Biochemist: The target is a DUF6593 domain-containing protein from Agaricomycetes incertae sedis, possibly just one domain of it: MINKALPYYLEDRSGLYTGSDFDDIYDRLFLRVARPPGSPMDEPPASLMIYNVGRRASSPRDNRPIQREPAVVLEFGQNATLGRISFVGASTALPMNQYLKKTSLFGGSLVRKFCASNGEEYKWTYKSNSDSAWSCTDSRDYVVAQYTLKSPNKPAFRTSGNMLTINEAHTNLAIEMLASLTIMRHIAAHHL

The starting design is a 63-residue minibinder: MTITPEEFEALKARPPEDWSDQDYDDVFRFMAENHGPNAFGYSLEELIRLALEYRDRLRAARR

This is the structural model for those sequences.
Amino acid sequence: MINKALPYYLEDRSGLYTGSDFDDIYDRLFLRVARPPGSPMDEPPASLMIYNVGRRASSPRDNRPIQREPAVVLEFGQNATLGRISFVGASTALPMNQYLKKTSLFGGSLVRKFCASNGEEYKWTYKSNSDSAWSCTDSRDYVVAQYTLKSPNKPAFRTSGNMLTINEAHTNLAIEMLASLTIMRHIAAHHL
Amino acid sequence: MTITPEEFEALKARPPEDWSDQDYDDVFRFMAENHGPNAFGYSLEELIRLALEYRDRLRAARR
Repeated sequence: MINKALPYYLEDRSGLYTGSDFDDIYDRLFLRVARPPGSPMDEPPASLMIYNVGRRASSPRDNRPIQREPAVVLEFGQNATLGRISFVGASTALPMNQYLKKTSLFGGSLVRKFCASNGEEYKWTYKSNSDSAWSCTDSRDYVVAQYTLKSPNKPAFRTSGNMLTINEAHTNLAIEMLASLTIMRHIAAHHL
Repeated sequence: MTITPEEFEALKARPPEDWSDQDYDDVFRFMAENHGPNAFGYSLEELIRLALEYRDRLRAARR
């Protein structure tokens, strides 16, 4: 019997990979993607930071501190080329091309693998159809996270309607899932 | 027959531990209609059950 659990459903407030809040509809996680404080609003951004904000509906019993420093720093290269990713808590950094590797010479730039902090390999794949934008699969091709766009004819209210869904068994990787997705969306936006 | 996006946003302004059983059903039907079936192979009934179990844990923790 496979142990099933409630997935995380992170609503993407803006729909822009360059800045948004990702709030779980069940208030279990709140992540933020933002430019560095005081940075210009130029496109494309030179850097993006990912913060673990905590929960939007904090109570005295749920006093997790809001992280003052980013968990991840994404630094892009000149002319929107790929740059480096830094995991601040682990004091590690590496080139984005080393972090998100193409799967083959012929697979294209929108299918890439990364090794997560749990030692497991995951793969982002872009789907160009109208049903989804990005799927993250494990080494056995099971979907563990997905970024979906708002349905075309459905209205959204105070949110983009886009959603990052993460399997509950992988919620400890939520920051890595958002970081890797953000890089993939940059790759797609700039045709790298 | 699902709730509107405005009703969904208003519901999310309330803590999930305070949602009724109907609220959870409304949320998952809204999600299914607007985002399609979940990618992880759960039925709608399973998702609602798991969400209600989560609510029970939140309510127990507040006592």

Where does it sit?

Structural biologist: It lies across several target strands and their neighboring loops. Binder helix 1 reaches target E11, P155 and F157, helix 2 meets Y9, Y26 and M163, and helix 3 covers K4 to P7. The loop between helices 2 and 3 reaches the region around target V144 and T165. All structures and binding effects here are computed, and none has been tested by experiment.

Biochemist: The first step is Y54L, in helix 3, where the tyrosine touches target L6 and R28. What happens?

Structural biologist: It ranks better and becomes the working design. Leucine keeps R28 and trades L6 for target Y26, while binder A39 loses target V143. A compact hydrophobic side chain may fit well beside the Y26 ring.

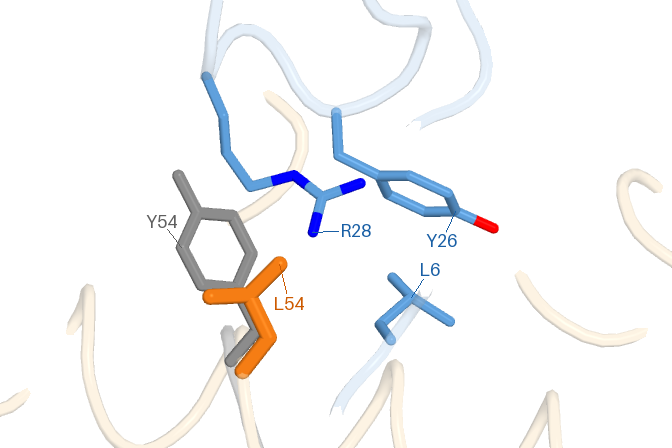
Y54L beside target L6, Y26 and R28, with the old side chain gray, the new one orange and target residues blue. Each close-up shows one of several predicted models, with close polar atoms joined by dashes; the text counts only contacts that most of the models share.

Biochemist: What about L47E? That helix 3 leucine rests against target P7.

Structural biologist: Predicted affinity is about the same, so L47 stays. Glutamate hydrogen-bonds to target Y9 instead, and binder F28 and A51 lose target L6. The polar bond may roughly offset the lost packing.

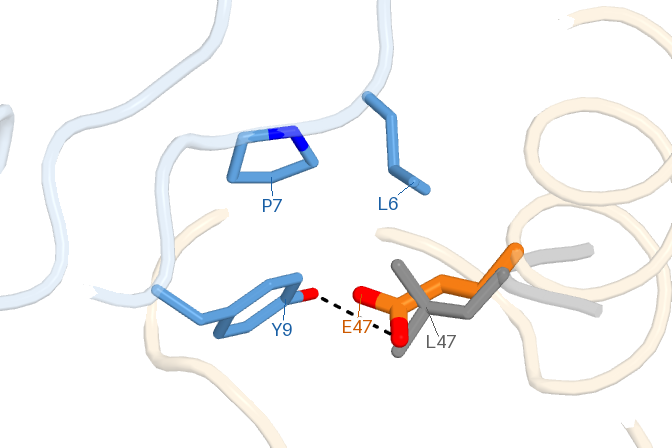
L47E with target L6, P7 and Y9.

Biochemist: Next, L47F replaces that same leucine beside target P7, together with N34D in helix 2, where asparagine only grazes target K154.

Structural biologist: The pair is a large predicted loss. D34 forms a salt bridge with K154, and F47 moves from P7 to target Y9. Both contacts look reasonable, so they don't explain the result.

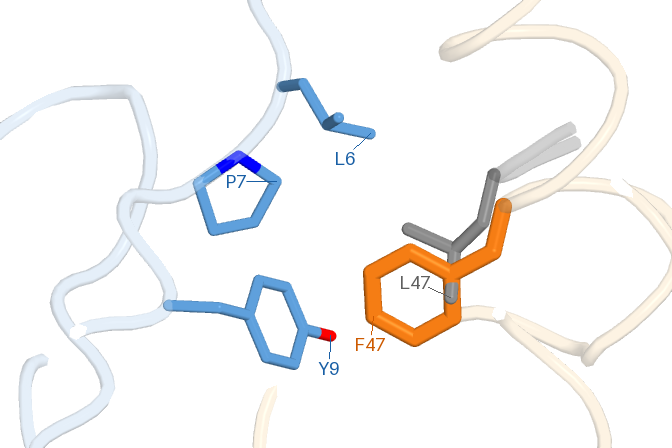
L47F near target L6, P7 and Y9.

Biochemist: And K12N with P16D? In helix 1, K12 forms a salt bridge with target E11, and P16 in the following loop lies against target Y26 and D27.

Structural biologist: That ranks far worse, and the model cannot place the binder reliably. Asparagine lacks the charge to pair with E11, while aspartate would put a negative charge near D27. Either could be responsible.

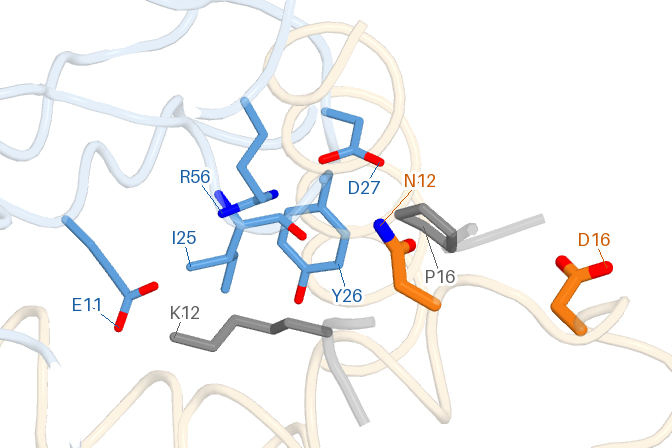
K12N and P16D overlaid on the earlier pose, with target E11, I25, Y26, D27 and R56.

Biochemist: How do F8Y and M31S fare? F8 in helix 1 touches target E11, and M31 in helix 2 contacts target Y9 and M163.

Structural biologist: Predicted affinity falls sharply, with no dependable binding arrangement. Serine is probably too short and polar to replace methionine's packing, though the added hydroxyl at position 8 may also matter.

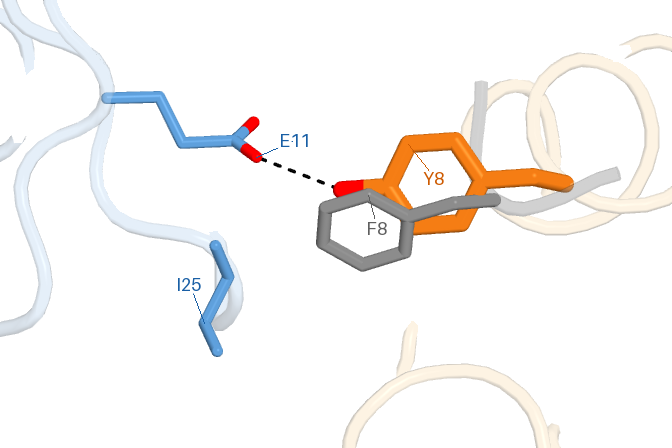
F8Y beside target E11 and I25.

Biochemist: Now F40W alone. This loop phenylalanine nestles among target P7, V143, V144, A145, T165, I166 and N167.

Structural biologist: It is predicted to weaken binding greatly, and the binder's position becomes uncertain. Tryptophan is also aromatic and hydrophobic, so I infer that this pocket is selective for shape and suits the smaller phenyl ring.

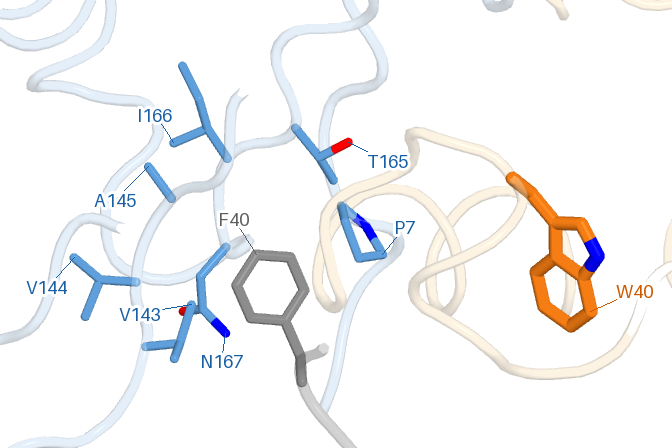
F40W overlaid on the earlier pose, among target P7, V143, V144, A145, T165, I166 and N167.

Biochemist: Back in helix 1, what do E6M and F8N do? E6 lies against target F157, and F8 against target E11.

Structural biologist: Together they rank much worse. M6 keeps F157, but N8 hardly reaches E11, and binder H35 gains a hydrogen bond to the target G161 backbone. Losing the ring at position 8 could loosen the packing, but neither mutation is isolated.

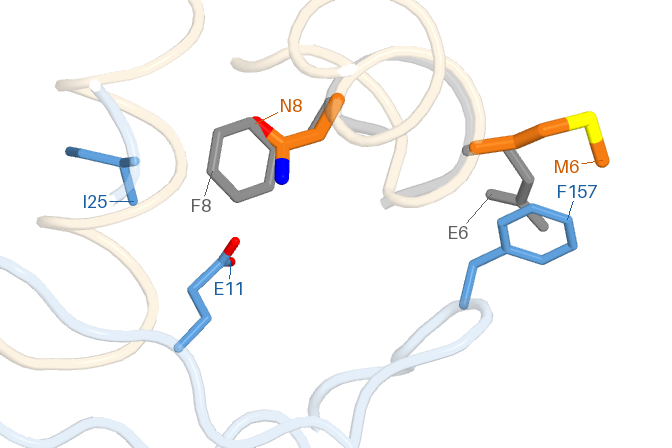
E6M and F8N with target E11, I25 and F157.

Biochemist: K12R keeps the positive charge on the residue that pairs with target E11. How does it compare?

Structural biologist: It is a predicted loss. Arginine keeps the salt bridge and adds hydrogen bonds to the backbone of target D23 and I25, but it also approaches target R56. That repulsion may outweigh the new bonds. Binder Y42 also loses a hydrogen bond to target E168.

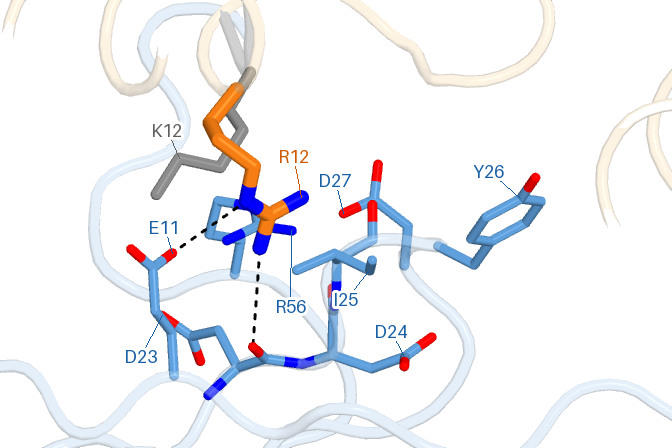
K12R with target E11, D23 to D27 and R56.

Biochemist: The next step combines F40W, in the pocket by target V144, with L50I. L50 in helix 3 covers target K4, A5 and L6.

Structural biologist: Predicted affinity drops steeply. W40 lacks the contacts with target V143 and A145, I50 lacks A5, and binder Y42 loses target P7. This fits tryptophan seating poorly, and since F40W is already costly alone, we learn little about isoleucine.

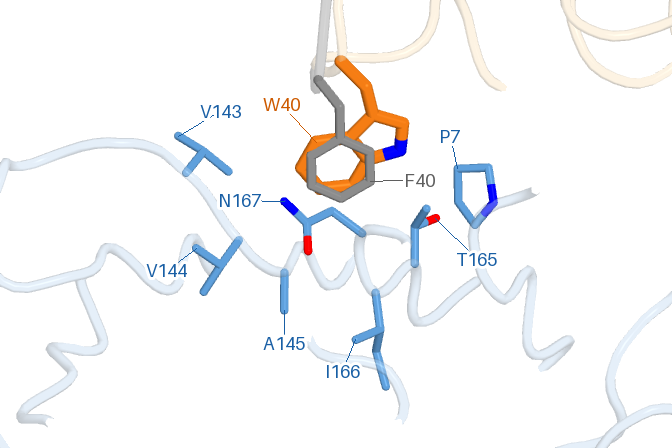
F40W among target residues including P7, V143, A145 and T165.

Biochemist: What if that pocket gets F40L, along with E9M? E9 in helix 1 touches target F157 and R158 and sits near the like charge of E11.

Structural biologist: This ranks far worse, and no trustworthy complex emerges. Removing the repulsion might seem helpful, but leucine may fill the pocket less well than a flat ring. The two effects can't be separated.

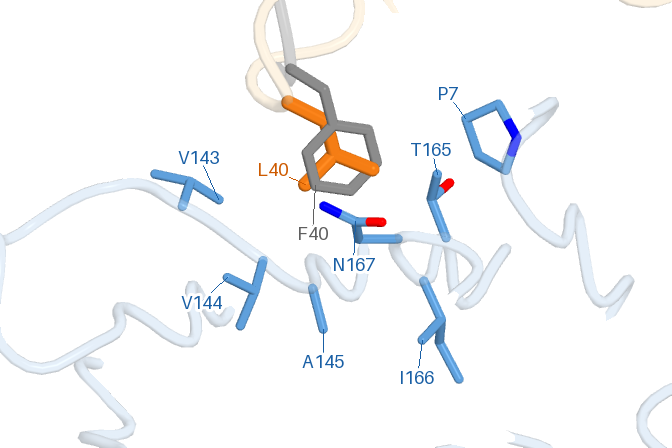
F40L among target residues including P7, V144, T165 and N167.

Biochemist: Then Y42W with L47Y? Loop residue Y42 touches target K4 and P7 and hydrogen-bonds to E168, while L47 also touches P7.

Structural biologist: The predicted loss is large. Y47 keeps P7, but W42 retains only K4. Tryptophan may be unable to reproduce the tyrosine's fit and hydrogen bond, or two enlarged residues may crowd each other near P7.

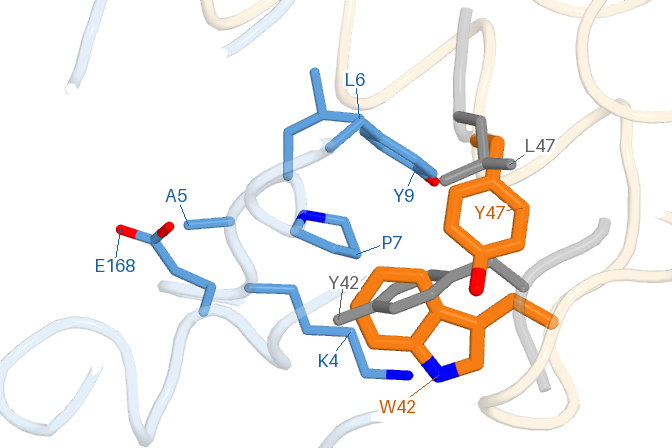
Y42W and L47Y with target K4 to P7, Y9 and E168.

Biochemist: Next come Y24W and L54Y. Y24 in helix 2 contacts target Y26, and L54 contacts target Y26 and R28.

Structural biologist: They are predicted to strengthen binding, and both enter the working design. W24 stays against Y26. The restored Y54 touches target L6, Y26 and R28 and hydrogen-bonds to the Y26 backbone, and binder V27 now reaches Y26 too. The larger ring at 24 may reorganize packing there, letting Y54 make contacts it lacked at the start.

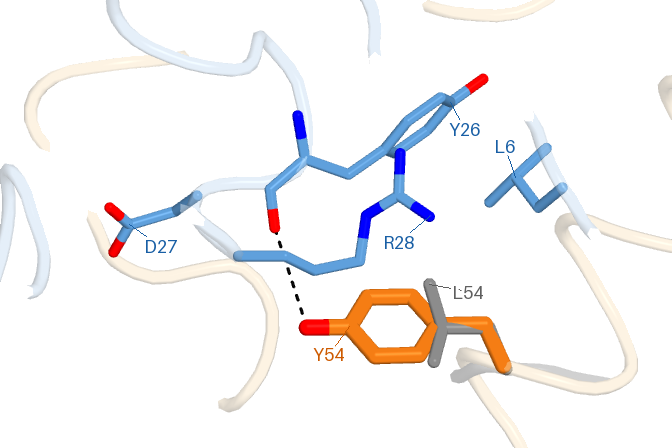
L54Y with target L6, Y26, D27 and R28.

Biochemist: From there, what about A39P and Y42I? Loop residue A39 touches target Q146. Y42 now contacts target K4, P7 and N167, with hydrogen bonds to N167 and the A5 backbone.

Structural biologist: Predicted affinity falls a long way. P39 keeps Q146, but I42 has no lasting target contact. The binder shifts, and its Y54 loses the bond to target Y26. Isoleucine lacks tyrosine's reach and hydroxyl, although proline could also distort the loop.

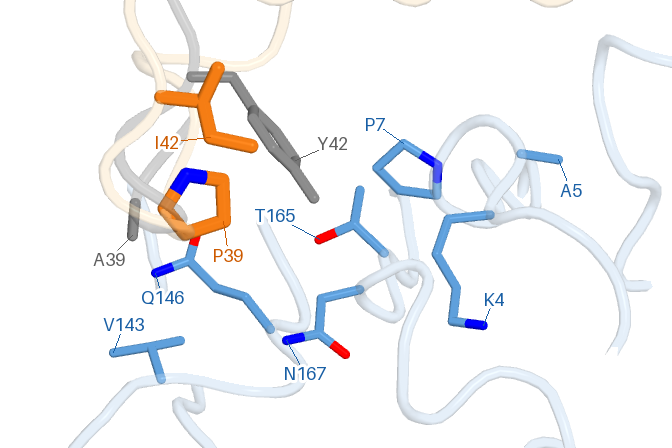
Y42I and A39P with target residues including K4, A5, P7, Q146 and N167.

Biochemist: Y42F removes only the hydroxyl from that same residue. It comes with R63A, at the binder's end, where arginine has no persistent target contact. What follows?

Structural biologist: The variant ranks much worse and adopts a different pose, with neither F42 nor A63 holding onto the target. I suspect the hydroxyl helps position the loop, but an indirect effect of R63A isn't excluded.

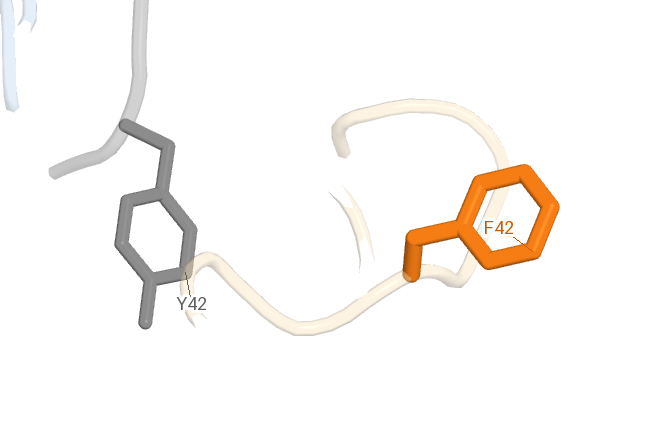
Y42F with the old binder overlaid on the new pose and no target residue near enough to draw.

Biochemist: And L50E with A51F in helix 3? L50 covers target K4, A5 and L6, while A51 meets target L6 and Y26.

Structural biologist: They are predicted to weaken binding severely, leaving the binder without a credible placement. Glutamate would put a charge against a partly nonpolar surface, and phenylalanine may not fit where alanine already reaches the target.

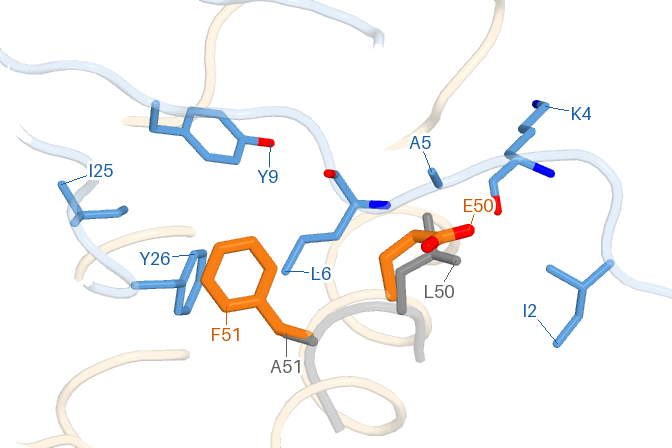
L50E and A51F overlaid on the earlier pose, with target residues including K4, A5, L6 and Y26.

Biochemist: How about E6K, reversing the charge beside target F157, with F40Y in the pocket by target V144?

Structural biologist: That is a heavy predicted loss, and the pose is unresolved. The pocket may not accommodate a hydroxyl, consistent with a close fit to phenylalanine, but the charge reversal could contribute.

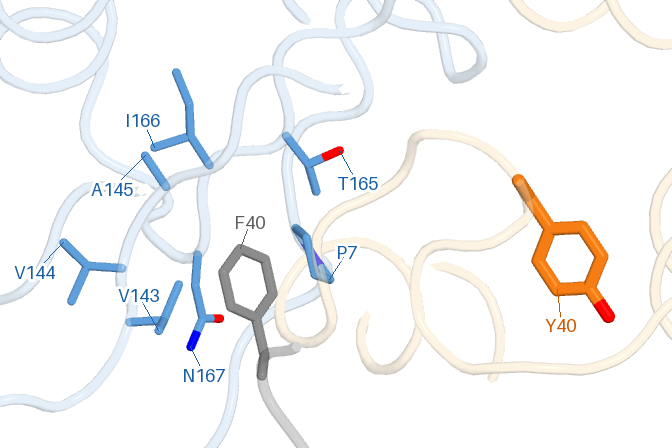
F40Y overlaid on the earlier pose, among target residues including P7, V144, T165 and N167.

Biochemist: Now L50H and Y54I. L50 lies along target K4 to L6, and Y54 contacts target L6, Y26 and R28 and bonds to the Y26 backbone.

Structural biologist: These rank far worse. I54 keeps the packing partners but cannot make the hydrogen bond. H50 moves to target L6 and P7, while binder F40 loses P7 and Y42 loses N167. The disturbance seems to spread to the loop, and could start from either mutation.

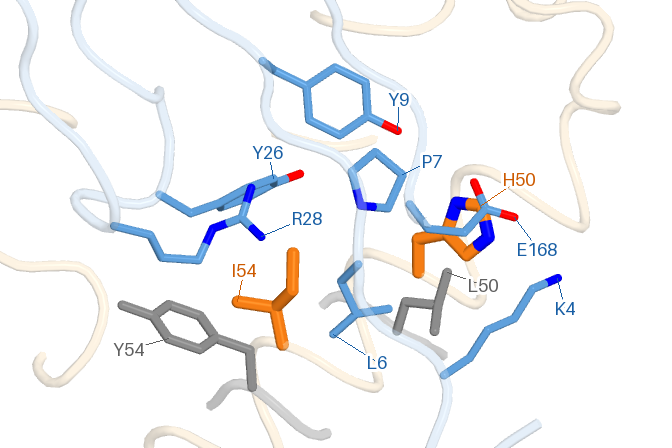
Y54I and L50H with target residues including K4, L6, P7, Y26 and R28.

Biochemist: What about Y54H at that same spot, together with P5Q? P5 in helix 1 rests on target P155.

Structural biologist: Predicted affinity declines steeply. Q5 keeps P155 and adds target A156 and F157, but H54 loses Y26 altogether. Binder A51 also loses Y26, and Y42 loses target N167. Thinner packing around Y26 is a plausible cause, though P5Q may share responsibility.

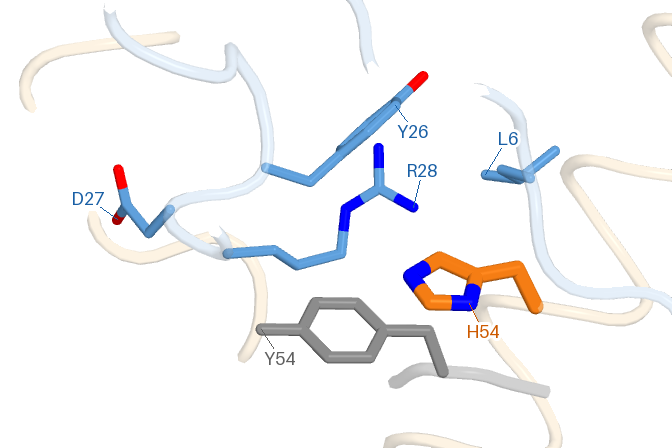
Y54H with target L6, Y26, D27 and R28.

Biochemist: Which design comes out best overall?

Structural biologist: The one from the Y24W and L54Y step: MTITPEEFEALKARPPEDWSDQDWDDVFRFMAENHGPNAFGYSLEELIRLALEYRDRLRAARR

It ranks far better than the start, and its interface is predicted with confidence. Because position 54 returns to tyrosine, Y24W is the only net mutation and accounts for that overall predicted gain. W24 with L54 is untried.

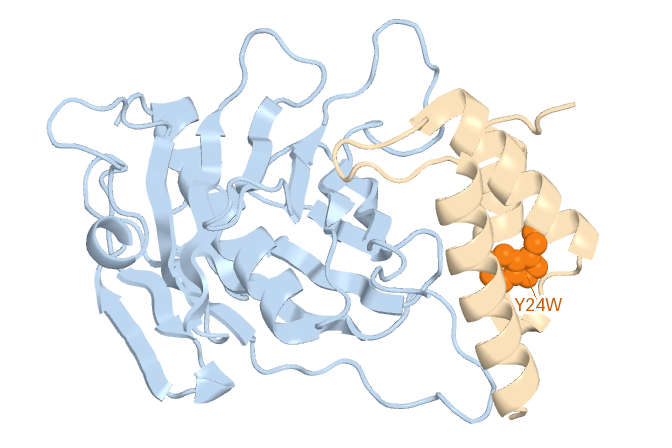
The final complex, with the target pale blue, the binder pale orange and the side chain that differs from the start as orange spheres.

Biochemist: So what does this target want from a binder?

Structural biologist: The predictions favor close hydrophobic packing around target Y26, with tryptophan at binder position 24 supported by P16, W19, V27 and A51. Alongside W24, tyrosine at 54 adds a backbone hydrogen bond, although leucine ranks better there when position 24 is tyrosine.

They also favor phenylalanine at 40 in the pocket by target V144 and T165, and tyrosine at 42, bonding to target A5 and N167. Leucine at 50 suits the stretch from target K4 to L6, and lysine at 12 pairs with target E11. Position 47 accepts either leucine or glutamate.

The clearest things to avoid are tryptophan at 40 and arginine at 12, since each is a predicted loss alone. Evidence from paired mutations is less certain, but it argues against removing the hydroxyl at 42, shrinking M31, enlarging A51 or making position 50 polar.